Biochemist: The target is gamma-crystallin D: LSSPSLQITFYEDRGFQGRHYECSSDHANLQPYVGRCNSIRVDSGCWMLYEQPNFSGCQYFLRRGDYPDYQQWMGLSDSIRSCRLI

The starting nanobody, numbered sequentially, is: QVQLVETGGGLVQAGGSLRLSCVASGGTFIIDNMGWFRQAPGKERDFVAGILWSGGSAYYQDSVKGRFTISRDNAKNTVYLQMNSLKPEDTAVYYCKAIIRYLSNPNVRHAVWGRGTLVTVSS

Co-folded model of the target and the binder:
């Protein structure tokens, strides 16, 4: 029995536009891979996202789905700097 | 195959407490984290609390902070949820979830769910 890939994709611009980073693991520091984050796709898994590195600052729970702007995850800004698969 | 089995659900009056337990078993695996989700009638399954297996850092949905405490026992592959000051809106089926890796392919992470345990909080 194969398991589906657990994946989240961060996009620079709204509506899944601009540069993007596909991610399937925890990141304590997303800065090398993700600048601004204005839309997100969660293809599989549930993810906790954080505005600051090291799982700090405001946290946002995202389940599978499309988030075409940061208001969709109730975010206050385009700053996402760490993430954890939960 | 890894299985998660929840226990501790039941009926409790508002203001009361319950302690949920979930045991992971079945073969050889590594737990990355475990936690609890809940699903109230007519709603989507929502996150409640989680804990990293290494180091034991806990994280919570805002609505349960200060009332619920997650903990783990690494030796027993068991996660616990102590639920205090329960409210009727906490009524839901509570599901245990784990993110695991098998030693045979440790680069692949798997989400495993329990079957759930019902918690009913009466006013």
């Amino acid at each position: 029995l194969s398991s589906p890939s657990l994946q989240i994709t961060f996009y620079e611009d709204r509506g899944f536009q601009g540069r993007h980073y596909e991610c399937s693991s925890d990141h304590a520091n997303l800065q090398p891979y993700v600048g601004r984050c204005n839309s997100i796709r969660v293809d599989s898994g549930c993810w906790m996202l954080y505005e600051q590195p090291n799982f700090s600052g405001c946290q946002y729970f995202l389940r599978r789905g499309d988030y075409p702007d940061y208001q969709q995850w109730m975010g206050l800004s385009d700053s996402i700097r760490s993430c954890r698969l939960i | 195959q890894v299985q998660l089995v929840e226990t501790g659900g039941g009926l409790v009056q508002a203001g009361g407490s319950l302690r949920l337990s979930c045991v992971a078993s079945g073969g050889t695996f590594i737990i990355d984290n475990m936690g609890w989700f809940r699903q109230a009638p007519g709603k989507e399954r929502d996150f409640v609390a989680g804990i990293l297996w290494s180091g034991g850092s806990a994280y919570y949905q805002d609505s349960v902070k200060g009332r619920f405490t997650i903990s783990r026992d690494n030796a027993k592959n068991t996660v616990y949820l102590q639920m205090n000051s329960l409210k009727p809106e906490d009524t839901a089926v509570y599901y245990c979830k784990a993110i695991i890796r098998y030693l045979s392919n440790p680069n692949v992470r798997h989400a495993v769910w329990g079957r759930g345990t019902l918690v009913t909080v009466s006013s």

Structural biologist: Nothing here is measured; every structure and outcome is a computed prediction.

Biochemist: The first step is Y59M, K97N and R109N. Binder Y59 rests on target R84 and I86, K97 hydrogen-bonds to I86's backbone, and R109 pairs with target D26 and touches L85. How does binding shift?

Structural biologist: Sharply downward, in the prediction. No reliable pose emerges, perhaps because an aromatic ring and positive charges disappear together.

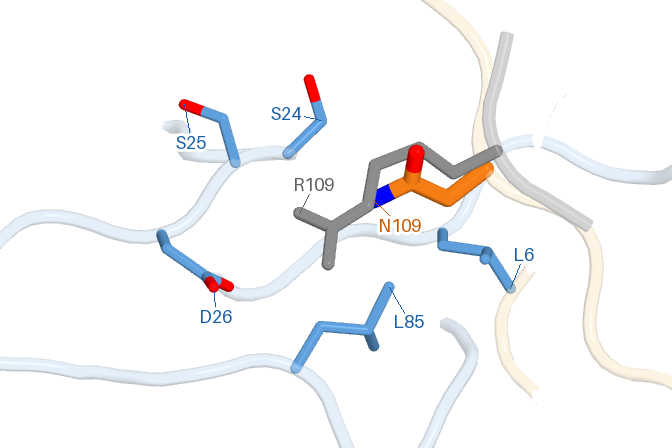
R109N overlaid on the parent pose near target D26 and L85, with the old side chain gray, the new orange and the target blue. Only one of the repeated predictions is pictured each time, with dashes for its possible hydrogen bonds; a bond that most other predictions lack is treated as absent in the text.

Biochemist: What would you expect from L52R and Y59L? Both original residues lie against target R84, and Y59 also meets I86.

Structural biologist: Expect much weaker binding. The model cannot settle on a complex. The new arginine might repel target R84, and leucine lacks tyrosine's flat face.

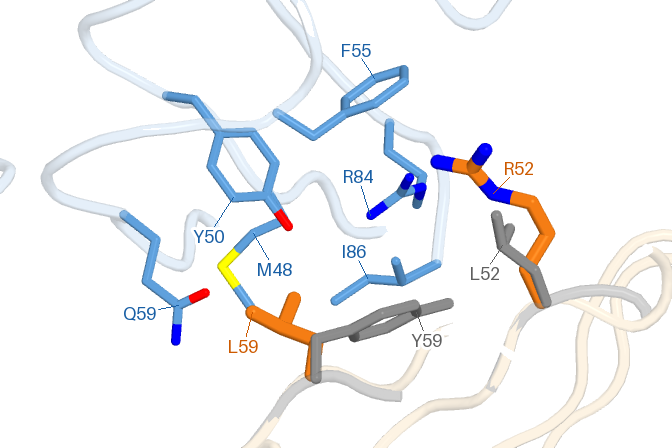
L52R and Y59L overlaid on the parent pose near target R84 and I86.

Biochemist: Are N33K, L52T and Y59F an upgrade or a downgrade? In CDR1, N33 hydrogen-bonds to target L85's backbone, while L52 and Y59 in CDR2 cover R84.

Structural biologist: A large predicted upgrade, and this becomes the parent sequence. K33 keeps the backbone bond and forms a salt bridge with target D26, which binder R109 gives up. F59 still covers target R84 and I86, while T52 only grazes R84. Elsewhere, binder F37 reaches I86 and D62 bonds to target Q59. The lysine's pairing plausibly helps, but no mutation is isolated.

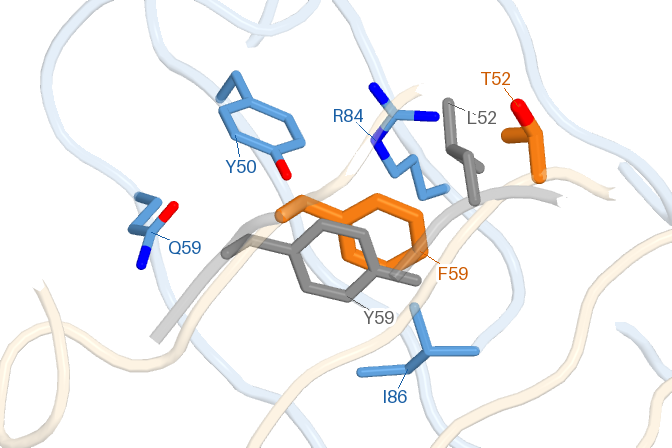
Y59F and L52T near target Y50, Q59, R84 and I86.

Biochemist: Evaluate T52Y, H110S and A111W. T52 grazes target R84; in CDR3, H110 brushes target S3 and L6, and A111 sits against L6.

Structural biologist: Predicted affinity decreases. Y52 gains hydrogen bonds to target D26 and R84, but S110 has no lasting contact, W111 leaves L6, and binder R109 loses L85. Tryptophan may be too bulky to sit where alanine does.

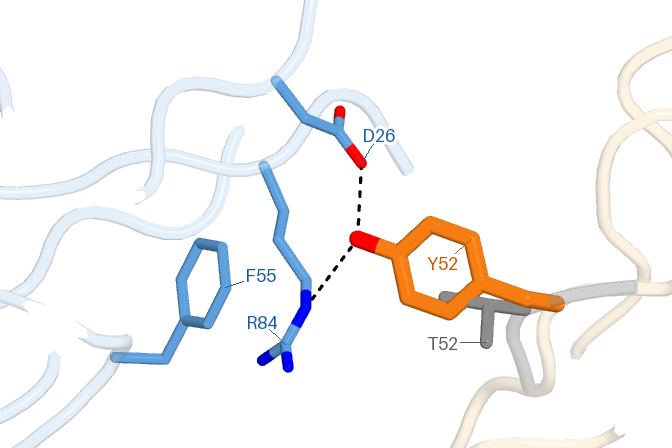
T52Y near target D26, F55 and R84.

Biochemist: What is your estimate for K33I, F59L and R109Y? K33 holds target D26 and L85's backbone, F59 covers R84 and I86, and R109 leans on L85.

Structural biologist: Binding weakens greatly, by this estimate, with no dependable pose. Isoleucine's side chain can make neither a salt bridge nor a hydrogen bond, which may contribute.

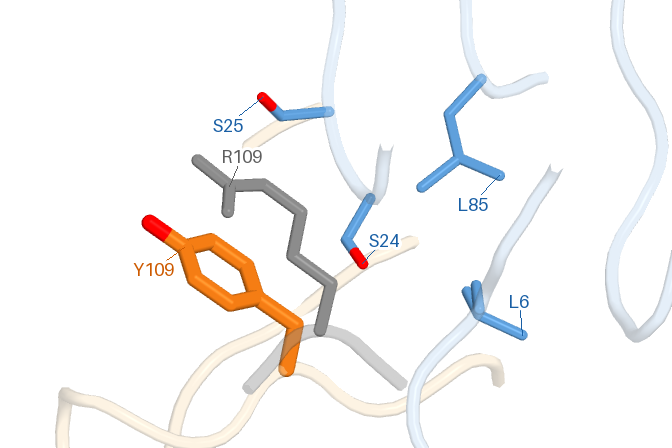
R109Y overlaid on the parent pose near target S25 and L85.

Biochemist: Do K33A, F59L and R109K, replacing those same residues, favour binding or disfavour it?

Structural biologist: They strongly disfavour it in the model, which again finds no convincing arrangement. Keeping a positive charge at binder position 109 apparently cannot offset losing both K33 and the F59 ring.

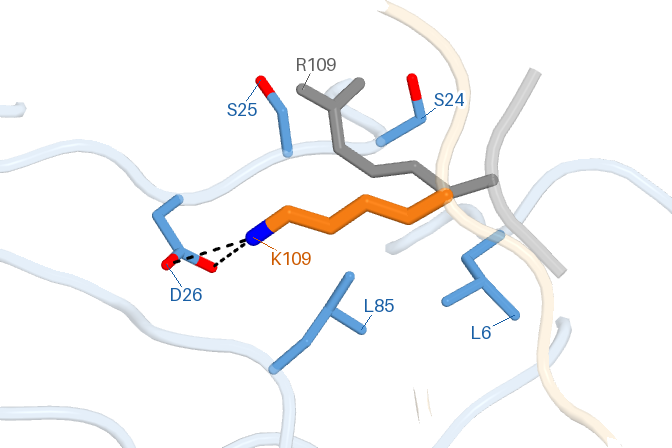
R109K near target S25, D26 and L85.

Biochemist: How does binding shift with K33R, I99F and A111K? K33 pairs with target D26, I99 nestles against L85 and I86, and A111 meets L6.

Structural biologist: Far downward, as computed. R33 keeps lysine's bonds and F99 adds target L6, but K111 leaves L6. Binder F37 also loses target C46, and K97 no longer lies against I86. The larger side chains may disturb the fit.

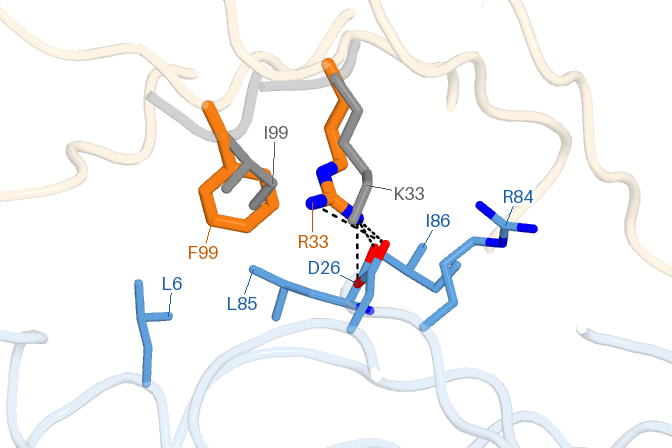
K33R and I99F near target L6, D26, L85 and I86.

Biochemist: What would you expect from K33P, Y102P and H110D? K33 bonds to target D26 and L85, Y102 has no persistent contact, and H110 skims S3 and L6.

Structural biologist: Expect far weaker binding. No trustworthy pose appears. Proline cannot supply lysine's bonds, and either proline could distort its loop.

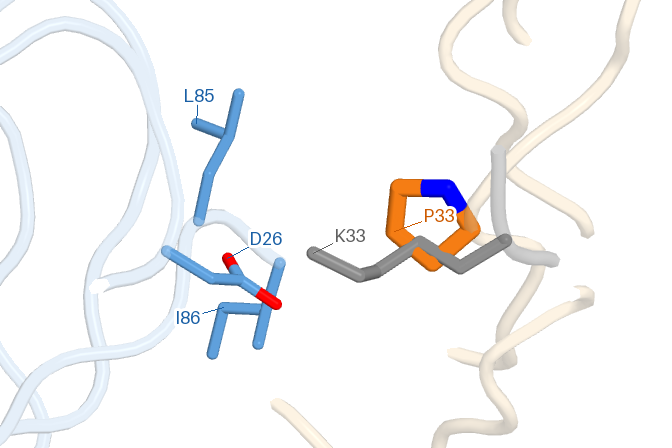
K33P overlaid on the parent pose near target D26, L85 and I86.

Biochemist: Are V108D and H110Q an upgrade or a downgrade? V108 makes no regular contact, and H110 only skims target S3 and L6.

Structural biologist: A predicted upgrade, so both join the parent sequence. D108 hydrogen-bonds to the side chain and backbone of target S5, while Q110 merely brushes S5 and L6. A carboxylate suits those donors and is the likelier contributor, though the mutations come together.

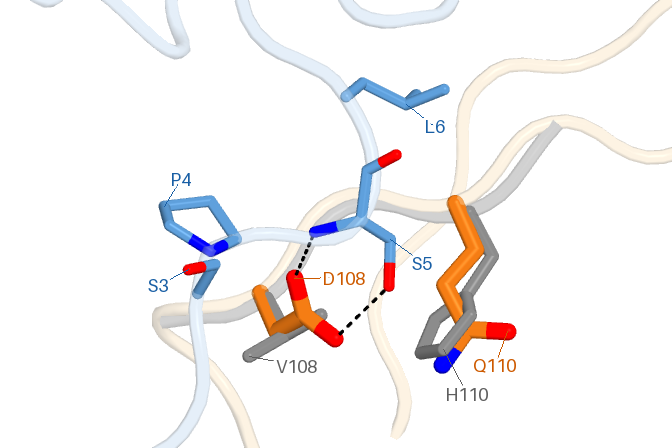
V108D and H110Q near target S3, P4, S5 and L6.

Biochemist: Evaluate K33R and A111G. K33 bonds to target D26 and L85, and A111's methyl touches L6.

Structural biologist: Modelled affinity decreases. R33 retains those bonds, but G111 loses its contact. Binder R109 also slips off target S25 and L85, and D46 loses its salt bridge to target R63. Glycine may loosen CDR3, although arginine could share the blame.

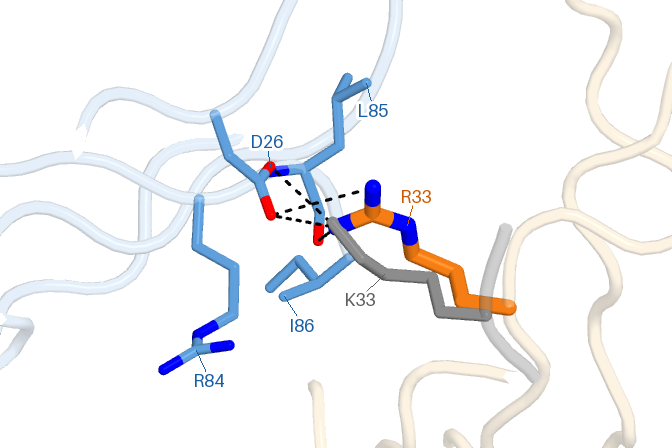
K33R near target D26, R84, L85 and I86.

Biochemist: What is your estimate for K33F and F59A? The lysine pairs with target D26, and the ring covers R84 and I86.

Structural biologist: Binding weakens severely, by this estimate, and the binder finds no clear placement. Phenylalanine cannot pair with aspartate, and alanine is probably too small to replace the ring.

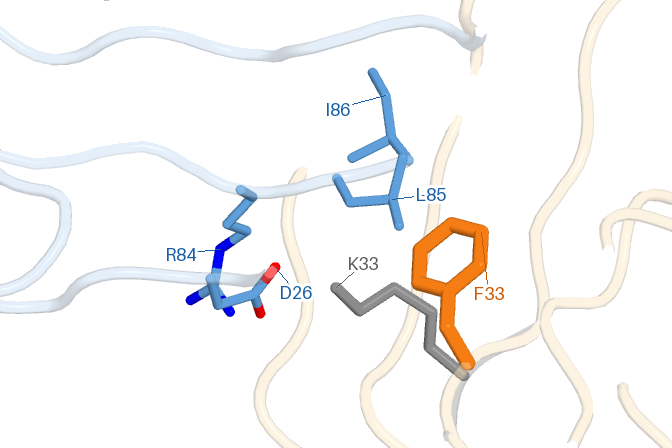
K33F overlaid on the parent pose near target D26 and L85.

Biochemist: Do T52S and R109L favour binding or disfavour it? T52 grazes target R84, and R109 lies along S25 and L85.

Structural biologist: Neither, the prediction suggests, so the parent sequence stays. S52 has no stable contact, L109 keeps arginine's partners, and binder D32 comes near the like-charged target D26. Position 109 seems here to supply packing rather than charge.

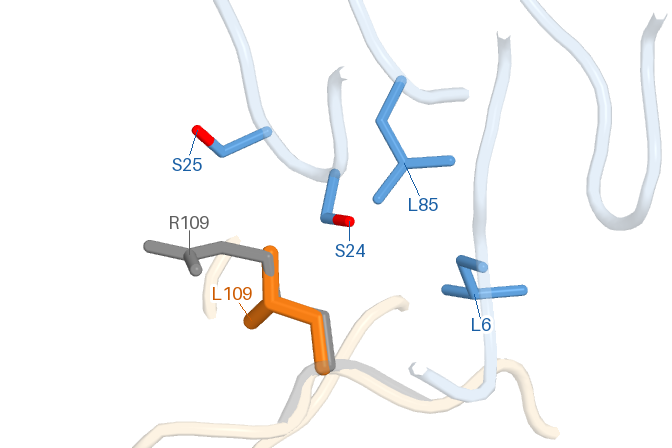
R109L near target L6, S24, S25 and L85.

Biochemist: How does binding shift with K33R, F59I and A111R? The originals contact target D26 and L85, R84 and I86, and L6, respectively.

Structural biologist: Steeply downward, in the model. The replacements keep those partners, and R111 adds a bond to target S44. However, binder F37, K97 and I99 all stop packing against target I86, which may outweigh the gains.

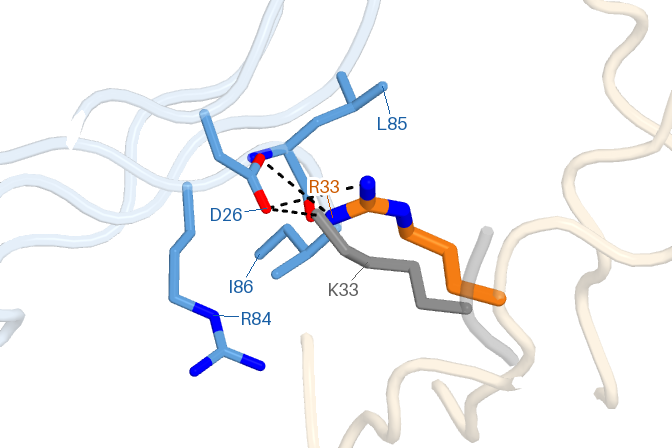
K33R near target D26, R84, L85 and I86.

Biochemist: What would you expect from K97F and D108K? K97 lies against target I86 and bonds to its backbone, while D108 bonds to S5.

Structural biologist: Expect much weaker binding. F97 still touches I86 but cannot hydrogen-bond, K108 leaves S5 and just skims target S3, and binder A111 loses L6. Those polar attachments probably help hold CDR3 in place.

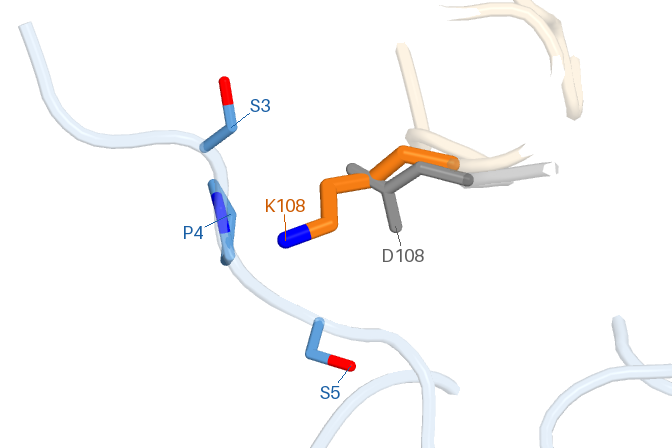
D108K near target S3, P4 and S5.

Biochemist: Are K33E and F59Y an upgrade or a downgrade? K33 pairs with target D26, and F59 covers R84 and I86.

Structural biologist: A large predicted downgrade, without a credible pose. Tyrosine makes those same contacts in the starting design, so suspicion falls on glutamate, which would face the negative D26.

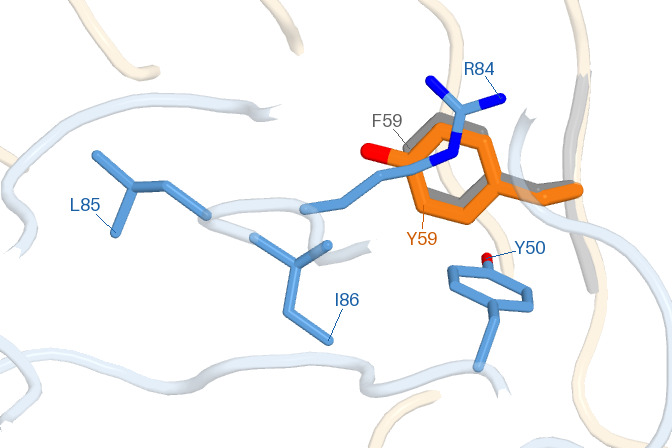
F59Y overlaid on the parent pose near target R84 and I86.

Biochemist: Evaluate F59P and R109H. F59 spans target R84 and I86, and R109 rests on S25 and L85.

Structural biologist: Computed affinity decreases greatly. H109 keeps its partners, but P59 reaches only R84. Binder I99 trades target L85 and I86 for L6, and D62 loses target Q59. Losing the aromatic ring may unseat the surrounding interface.

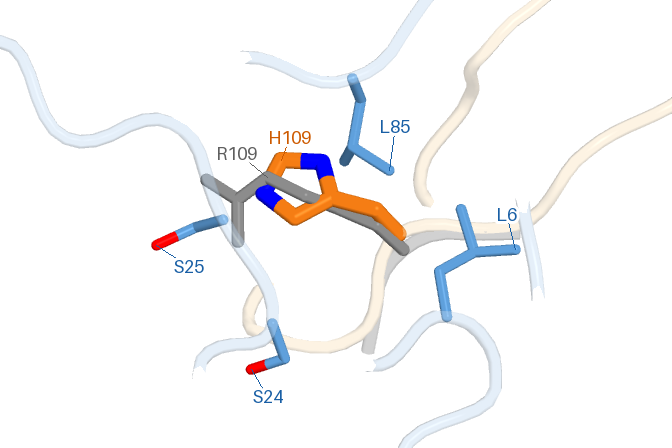
R109H near target L6, S24, S25 and L85.

Biochemist: What is your estimate for K33H, F59Q and R109K? The originals meet target D26 and L85, R84 and I86, and S25 and L85, respectively.

Structural biologist: Binding weakens markedly, by this estimate. H33 hydrogen-bonds to D26 but loses the salt bridge and L85's backbone. The new glutamine turns to target Y50, K109 keeps only L85, and binder D108 loses its bond to S5's side chain. Polar glutamine seems a poor cover for I86.

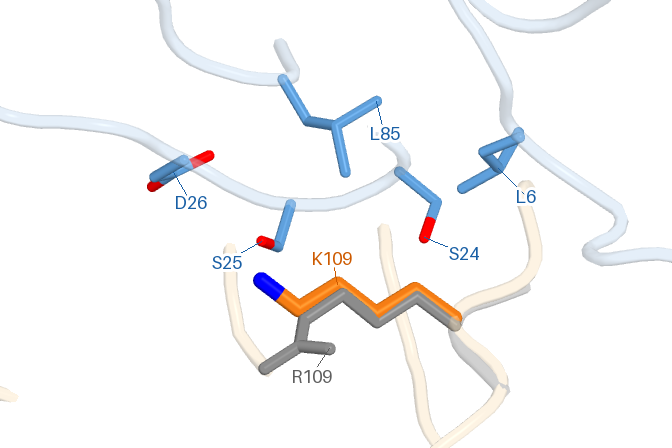
R109K near target S25, D26 and L85.

Biochemist: Do K97F and A111M favour binding or disfavour it? K97 bonds to target I86's backbone, and A111 touches L6.

Structural biologist: They heavily disfavour it in the prediction, leaving no secure pose. Phenylalanine again removes the hydrogen bond donor, and methionine may crowd L6.

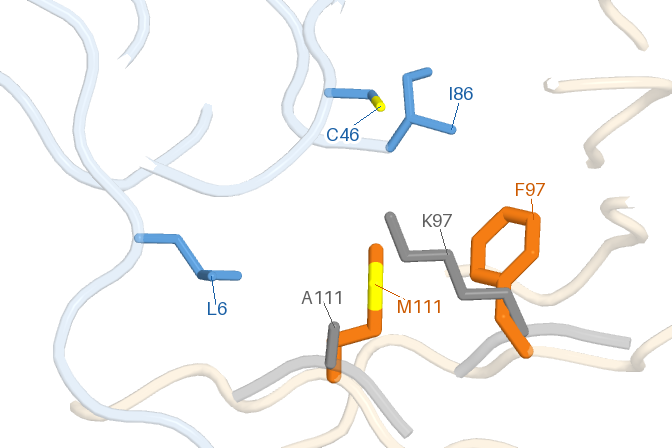
K97F and A111M near target L6, C46 and I86.

Biochemist: Which design comes out best, and what does this target want?

Structural biologist: The best carries N33K, L52T, Y59F, V108D and H110Q, and is predicted to bind far better than the start: QVQLVETGGGLVQAGGSLRLSCVASGGTFIIDKMGWFRQAPGKERDFVAGITWSGGSAFYQDSVKGRFTISRDNAKNTVYLQMNSLKPEDTAVYYCKAIIRYLSNPNDRQAVWGRGTLVTVSS

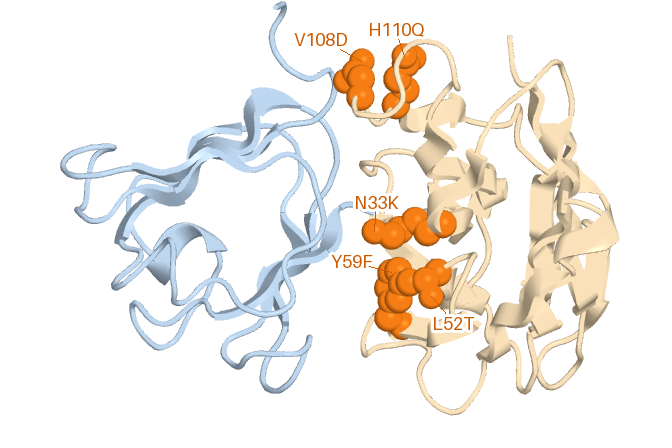
The final complex, with the target pale blue, the binder pale orange and side chains that differ from the start as orange spheres.

Structural biologist: The predictions favour hydrophobic cover around target L85 and I86, from binder F37, F47, F59 and I99, with an aromatic ring at position 59. They favour lysines at binder positions 33 and 97, the first pairing with target D26 and both bonding to backbone, plus aspartate at 108 for target S5 and a small alanine at 111 for L6. Framework E44 and D46 pair with target R63, though neither is varied. Binder positions 52 and 109 tolerate serine and leucine.

Designs fare worse when they replace either lysine, even with arginine at 33, remove the ring at 59, or change A111. Those are the mutations to avoid, with the caution that each is seen only alongside others.